# Fitting a nanobody to the helices of a PadR domain

A surface that mixes greasy side chains with charged ones poses an awkward chemical problem. A binder has to cover the nonpolar parts without stripping water from polar groups it cannot pair with. Our target, the PadR N-terminal domain-containing protein, a bacterial transcription regulator, offers such a surface: mostly helical, with tryptophan, leucines and a valine among arginines and glutamates.

Target sequence: MQRLTRTTTRTLVAFLEGPGSWRYGYDLMKAADISSGTLYPLLARLTDAGWLESRWEESELPGKPRRQLYRLTATGRVQARHALERAQESWLRPPRPREA

Starting nanobody: QVQLQESGGGLVQPGGSLRLSCIASGRLSGVVAMGWFRQVPGKERTFVSGISLVLGTTYYVNSVKGRFTISRDRAKNTVYLQMNSLKPEDTAVYYCAAYNVDDDSDYWGQGTQVTVSS

The two are predicted to dock like this:
């Protein structure tokens, strides 16, 4: 089974630290320590998979761009937990044989 | 880079208890799991117990279930292994381990000797 990438792991961790909370992409970039060019394609894939839902912020001042907010769906919470649980089995293994 | 420092090993009689501690320091933001392995001379390290620092889920090898309890103090970046009802077969060097997702690397402490003998 494929190990989760750093980007996916850090992003799922950030969402699960505040389950049910709406998060701006910028806050997720900071929490997960990843760039926008890495984050937003992942958010799109997770949304397409039904793990996330998104909405625009409800009010903003004229001249400021509206920002998207993201949140785990109920399905996304379950799936993110399962993915991290599977990944955890590989996180603490005996030292691996040397690789070339 | 993650540094791990174990403590709490020693000599104890069968049926006794010890509490191991592992303090983590350094670049911890990517550390998502910590745990304990043990090694008997001439054999490979084997898993004992682990804890997810994200989900709080705990794991144990069957031979220690009901006797060992892993826990953490998030504020102190410390993981503990409470070892009760110790048996001679628990004798080993115990190593703290951490997995850092940022570099896909396992980090290890220097080990602490646990000896269970009358």
């Amino acid at each position: 089974m494929q190990r989760l990438t750093r980007t996916t792991t850090r992003t799922l961790v950030a969402f699960l630290e505040g389950p049910g909370s709406w998060r701006y992409g910028y806050d997720l970039m900071k929490a997960a320590d990843i760039s926008s060019g890495t984050l937003y394609p992942l958010l799109a894939r997770l949304t397409d998979a039904g793990w996330l839902e998104s909405r625009w912020e409800e009010s903003e001042l004229p001249g400021k761009p509206r920002r998207q907010l993201y949140r785990l769906t109920a399905t996304g919470r379950v799936q993110a937990r399962h993915a991290l649980e599977r990944a955890q089995e590989s996180w603490l293994r005996p030292p691996r044989p040397r690789e070339a | 880079q993650v540094q791990l420092q174990e403590s709490g090993g020693g000599l104890v009689q069968p049926g006794g208890s010890l509490r191991l501690s592992c303090i983590a320091s350094g670049r911890l933001s990517g550390v998502v799991a910590m745990g304990w392995f043990r090694q008997v001379p001439g054999k490979e390290r084997t898993f004992v117990s682990g804890i997810s620092l994200v989900l709080g889920t705990t794991y144990y090898v069957n031979s220690v279930k009901g006797r060992f309890t892993i826990s953490r103090d998030r504020a102190k970046n410390t993981v503990y292994l409470q070892m009760n009802s110790l048996k001679p077969e628990d004798t080993a060097v115990y190593y703290c381990a951490a997995y850092n997702v940022d570099d896909d690397s396992d980090y290890w402490g220097q080990g602490t000797q646990v000896t269970v003998s009358s």

All structures here are computer models, and all binding effects are predictions drawn from them, not measurements. Residues are numbered sequentially along each chain, not by an antibody scheme. Each step is made on the current lead and compared with it, beginning with the starting nanobody.

## CDR2 and the acidic end of CDR3

The first step, V54N/L55V in CDR2, reduces predicted binding. In the lead, V54 rests against the target's V13, and L55 against its L84 and E85. The variant has no reliable pose. Making one side chain polar and shortening the other may weaken this nonpolar patch.

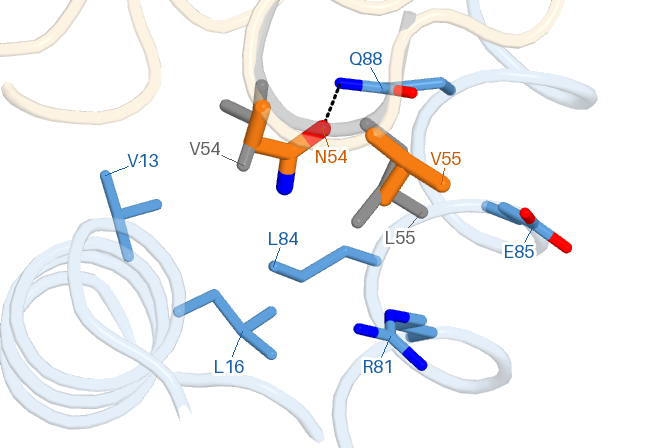
V54N/L55V near target V13, L84 and E85, with old side chains gray, new ones orange and target residues blue. In every panel, a dashed line is a polar contact in that particular model; the discussion ignores those that don't recur across predictions.

D102Q, in CDR3, comes out behind in the prediction. The aspartate forms salt bridges with the target's R6 and R10. Glutamine is neutral and longer, but with no dependable model of the complex, we cannot tell which difference matters.

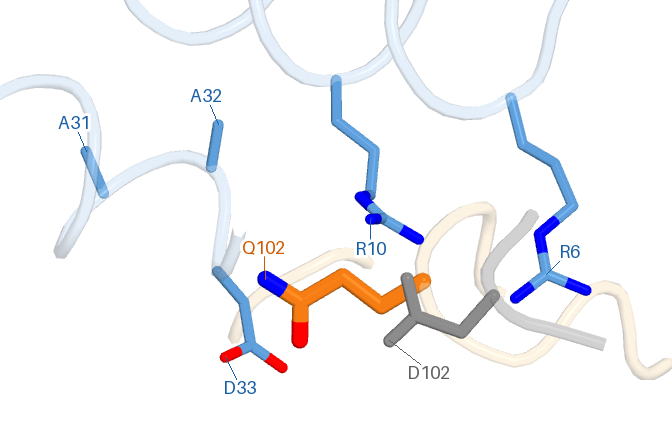
D102Q with target R6, R10 and D33.

With D104N, also in CDR3, predicted binding is essentially unchanged. A salt bridge to the target's R3 fades to a glancing contact, while the binder's Y59 picks up target E89. That bridge seems dispensable, and the lead stays as it is.

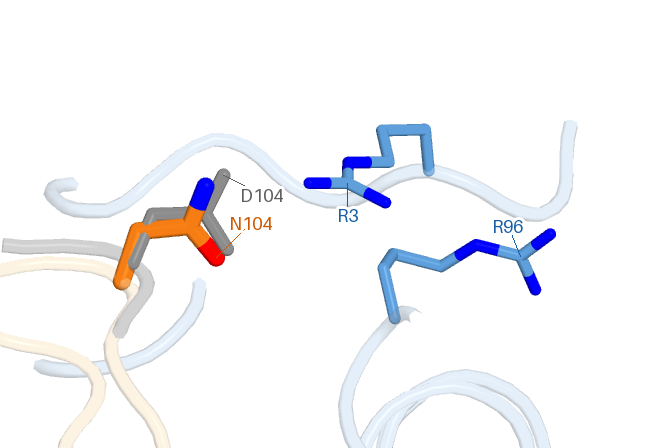
D104N with target R3 and R96.

## Around the target's Q88 and W91

A33N/S52E is expected to hurt. In CDR1, A33 lies against the target's W91 and L92, while S52 in CDR2 hydrogen-bonds to its Q88. The variant cannot be placed with confidence. Either an amide against nonpolar groups or a long acid replacing a compact hydroxyl could be responsible.

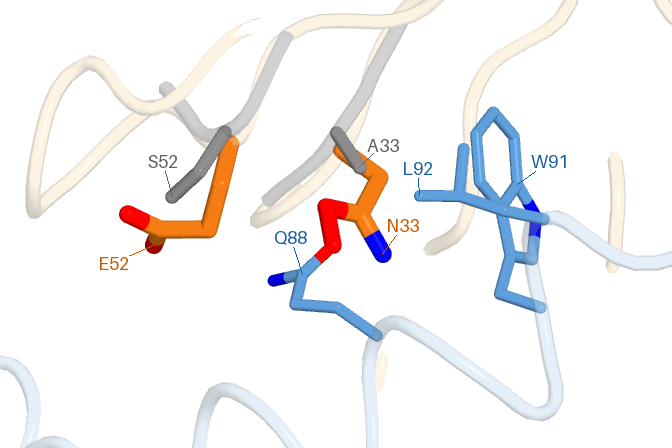
A33N/S52E with target Q88, W91 and L92.

G35F/S52D also lowers predicted binding. G35 in CDR1 only grazes the target's L92, and the variant's pose is uncertain. A phenyl ring may not fit there, and aspartate may disturb the bond to target Q88. Both acids tried at binder position 52 come with another change, so serine's importance remains an inference.

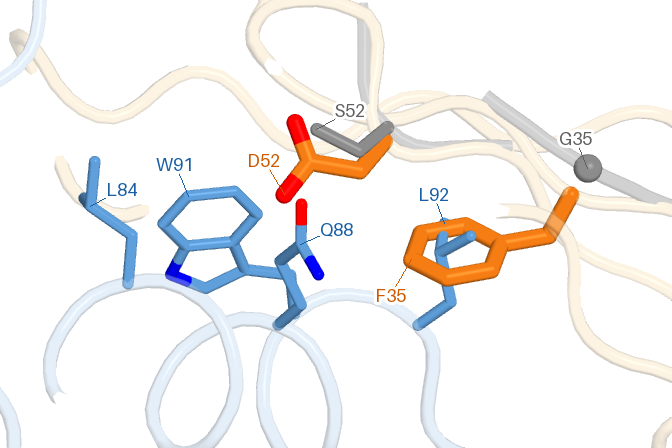
G35F/S52D laid onto the earlier design's pose, with target Q88, W91 and L92.

The CDR1 change V32T falls behind in the prediction. Valine sits against the target's W91, and the threonine variant finds no convincing pose. The two side chains have nearly the same shape, which suggests that a hydroxyl is unwelcome in place of a methyl here.

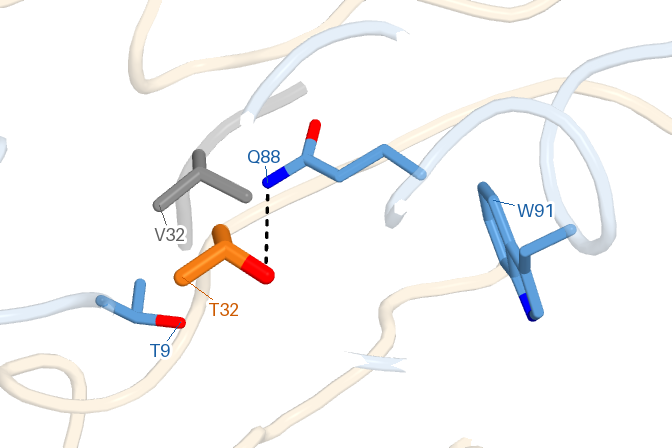
V32T with target T9, Q88 and W91.

Predicted binding drops with Y99L/D106V in CDR3. Y99 presses against the target's W91, while D106 just brushes its W91 and R93. No trustworthy pose emerges. Leucine lacks tyrosine's flat ring, a natural partner for tryptophan, though the valine could also contribute.

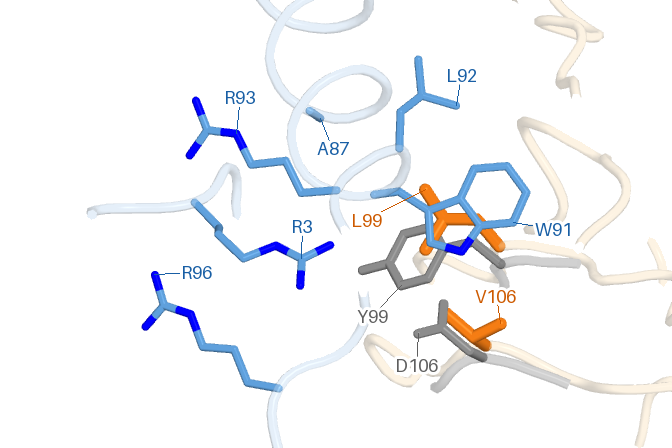
Y99L/D106V with target W91, L92 and R93.

S29F/Y99H is likewise expected to weaken binding, and its placement is unresolved. S29 in CDR1 makes only faint contact with the target's R10, and phenylalanine adds considerable bulk there. Histidine keeps a ring at binder position 99, but a smaller, more polar one that may cover target W91 less well.

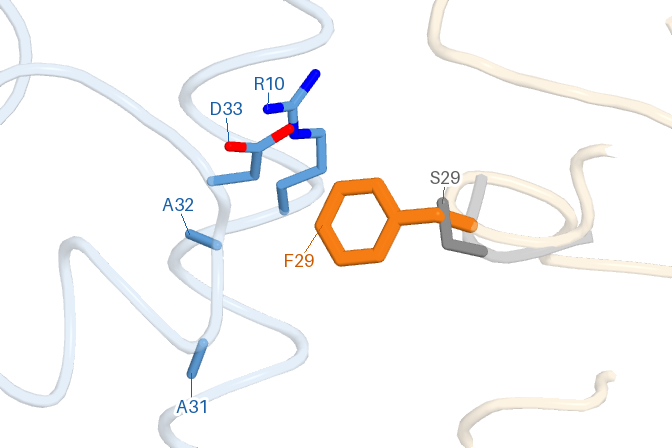
S29F with target R10, A31, A32 and D33.

Y99W/V101S, both in CDR3, trails the lead in the prediction. Tryptophan enlarges the ring that faced the target's W91, and serine replaces a valine that touched its T9. Without a credible pose, crowding and lost nonpolar contact are both possible explanations.

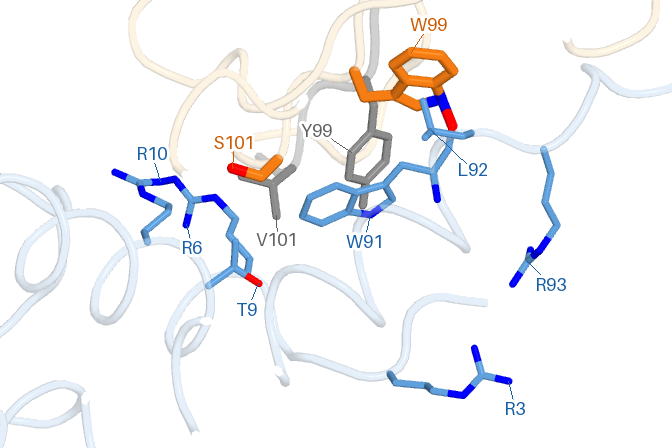
Y99W/V101S with target T9, W91 and L92.

## The edges of the site

T57L in CDR2 reduces predicted binding. Threonine only skims the target's Q88, and the leucine variant has no well-defined pose. So light a contact does little to explain the loss.

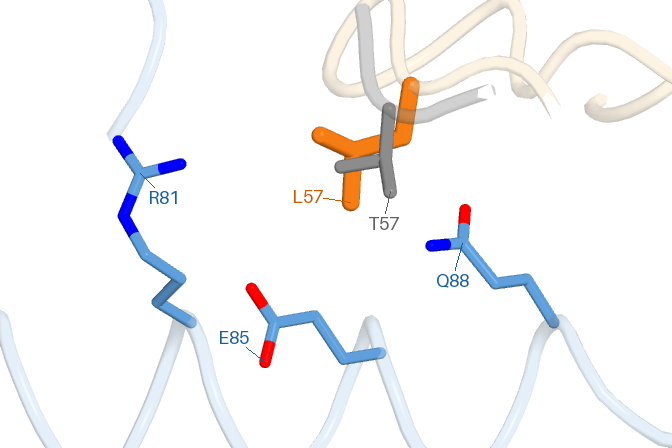
T57L with target R81, E85 and Q88.

D102V leaves predicted binding about level. The salt bridges from this position disappear, but valine nestles against the target's R10 and D33 and makes a backbone hydrogen bond to R10. Elsewhere, binder D104 pairs with target R6 and binder V32 reaches target V13, while S52 loses its packing against target Q88. The charge at binder position 102 is evidently replaceable, though this change is not kept.

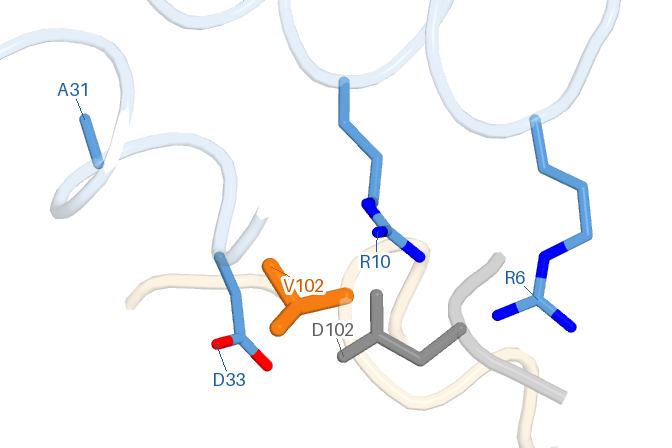
D102V with target R6, R10 and D33.

## CDR1 and CDR2 beside the target's Q88

A33L comes out behind in the prediction. Alanine fits against the target's W91 and L92, whereas the leucine variant yields no reliable complex. Being hydrophobic is apparently not enough, and leucine's shape may suit this setting poorly.

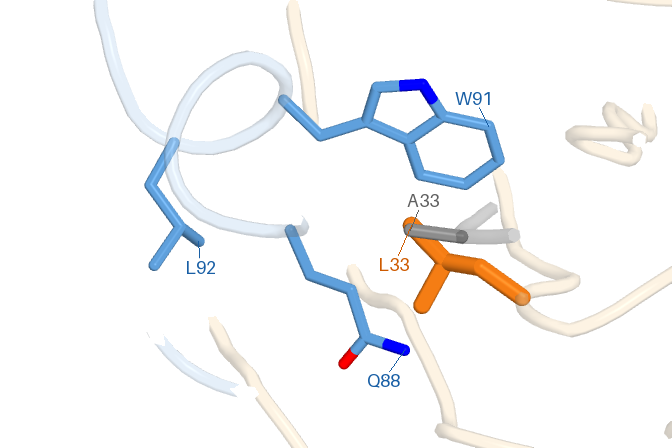
A33L with target Q88, W91 and L92.

T57R is predicted to hurt as well. It replaces the light touch on the target's Q88 with a long, charged side chain, and leaves the pose in doubt. Since leucine also loses here, the compact threonine may help shape CDR2 itself.

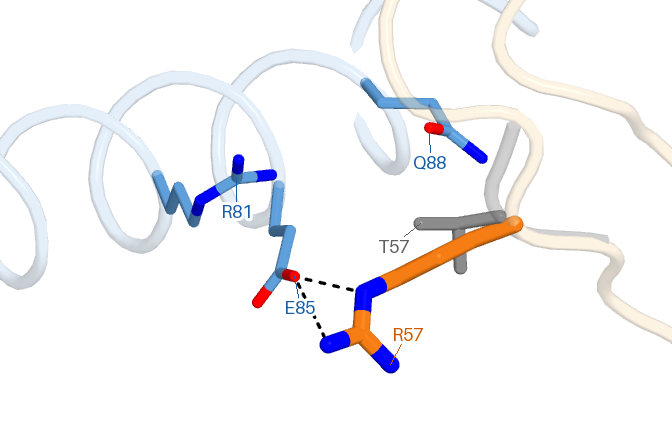
T57R with target R81, E85 and Q88.

## CDR3 beside the target's A31 to D33

D102N greatly improves predicted binding and becomes the current lead. In place of salt bridges to the target's R6 and R10, asparagine hydrogen-bonds to the backbone of target A31 and lies against target A32 and D33.

Its neighbours adjust too. Binder V101 gives up target T9 and gains a backbone hydrogen bond to target R6. Binder V32 and V54 add contacts with target V13 and L16, respectively, while S52 loses its packing on target Q88.

Asparagine is about the size of aspartate, but its amide can donate a hydrogen bond and carries no charge to repel target D33. Neutrality alone cannot be the explanation, given the glutamine and valine results. The likely advantage is a donor at just the right reach.

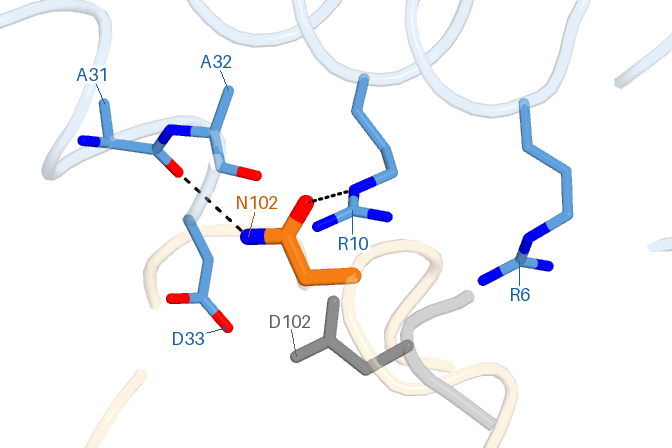
D102N with target R6, R10, A31, A32 and D33.

## The loops over the target's L84 and W91

A33I/V54I improves predicted binding, and both changes are carried forward. Binder I33 meets the target's Q88 and W91, where alanine met W91 and L92. Binder I54 touches target L16 and L84, where valine in the lead touched V13, L16 and W91. A hydrogen bond from binder T57 to target Q88 is lost.

The larger side chains plausibly fill the space better, but neither can take the credit alone. Isoleucine branches closer to the backbone than leucine, which might explain the contrast with A33L, although the surrounding sequence now differs too.

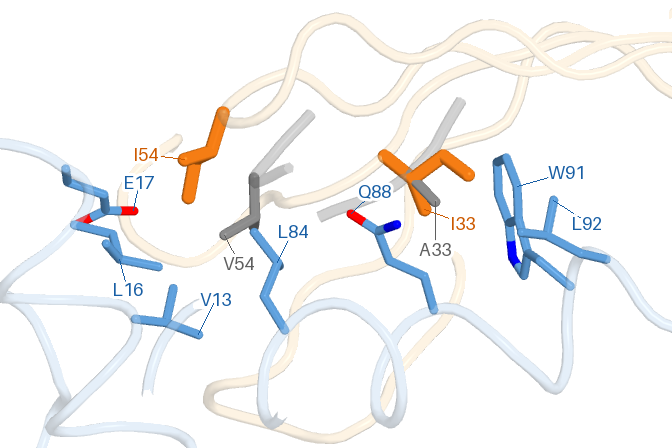
A33I/V54I with target L16, L84, Q88 and W91.

D106T in CDR3 comes out ahead in the prediction and joins the lead. Aspartate by now hydrogen-bonds to the target's W91. Threonine keeps that bond and also packs against the tryptophan, while binder V32 loses touch with target V13. A hydroxyl paired with a methyl seems well suited to a large ring with a polar NH.

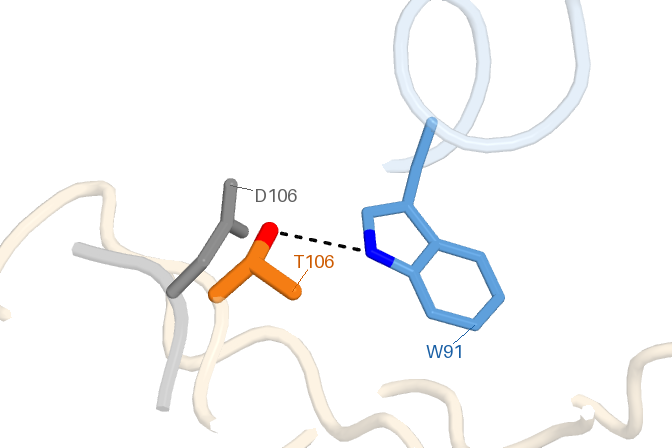
D106T with target W91.

## CDR3 between the target's R6 and W91

Y99G/D104V sharply reduces predicted binding. Glycine hardly reaches the target's W91, where tyrosine lay against it, and valine makes no lasting contact where aspartate had a salt bridge to target R6.

CDR1 shifts as well: binder G30, V32 and I33 lose contacts with target E17, L84 and Q88, respectively. New contacts from binder V32 and I54 to target V13, and a backbone hydrogen bond from V32 to target Q88, do not appear to compensate. The missing ring is a strong suspect, but the two changes are not separated.

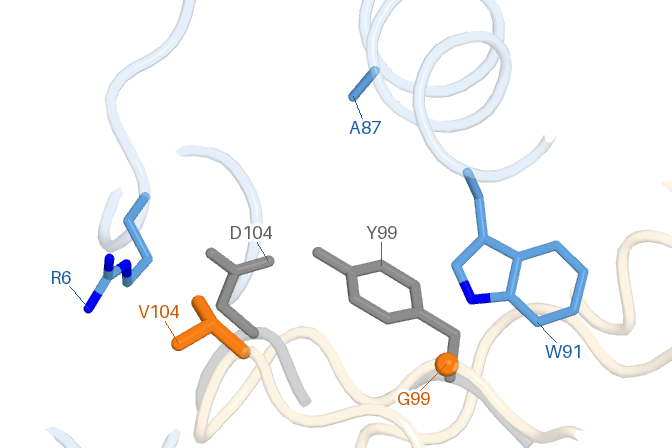
Y99G/D104V with target R6, A87 and W91.

V101I/D103T makes no real difference to predicted binding. Isoleucine retains valine's backbone hydrogen bond to the target's R6 and contact with its V13, and adds its R10. Binder position 103 goes from no steady contact to merely brushing target R6. These small additions bring no evident benefit, and the lead is retained.

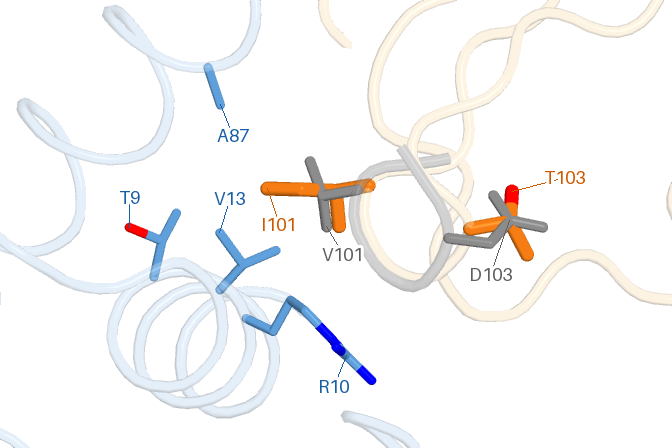
V101I/D103T with target T9, R10 and V13.

## What this target wants

The best design carries A33I/V54I/D102N/D106T. It comes out far ahead of the start in the prediction, with a confidently modelled interface.

Final nanobody: QVQLQESGGGLVQPGGSLRLSCIASGRLSGVVIMGWFRQVPGKERTFVSGISLILGTTYYVNSVKGRFTISRDRAKNTVYLQMNSLKPEDTAVYYCAAYNVNDDSTYWGQGTQVTVSS

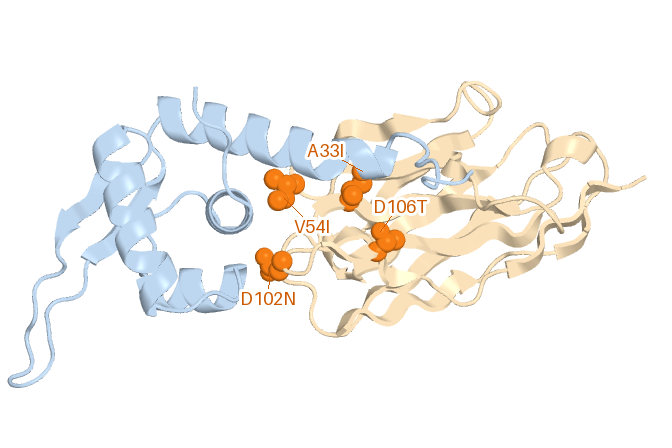
The whole final complex, with the target pale blue, the binder pale orange and side chains that differ from the start as orange spheres.

The predictions favor surrounding the target's W91 with the binder's Y99, I33 and T106, supported by F37 and A97. Tyrosine is the safest choice at position 99, although every replacement was tried alongside another change. Position 106 benefits from a small side chain that can both hydrogen-bond and pack.

Along the target's L16, R81 and L84, they favor aliphatic side chains: the binder's V32, I54 and L55. Binder S52 supplies a hydrogen bond to target Q88, while F47 and Y59 cover target L92.

At the other end, the clearest preference is a short, neutral amide at binder position 102, reaching the backbone of target A31. Binder V101, or an isoleucine there, covers target V13, and D104 pairs with target R6.

The models argue against threonine at binder position 32, leucine at 33, leucine or arginine at 57 and glutamine at 102, and more tentatively against acids at 52. Nearby arginines do not automatically call for an acidic partner: here, the largest predicted gain comes from trading salt bridges for a well-placed neutral side chain.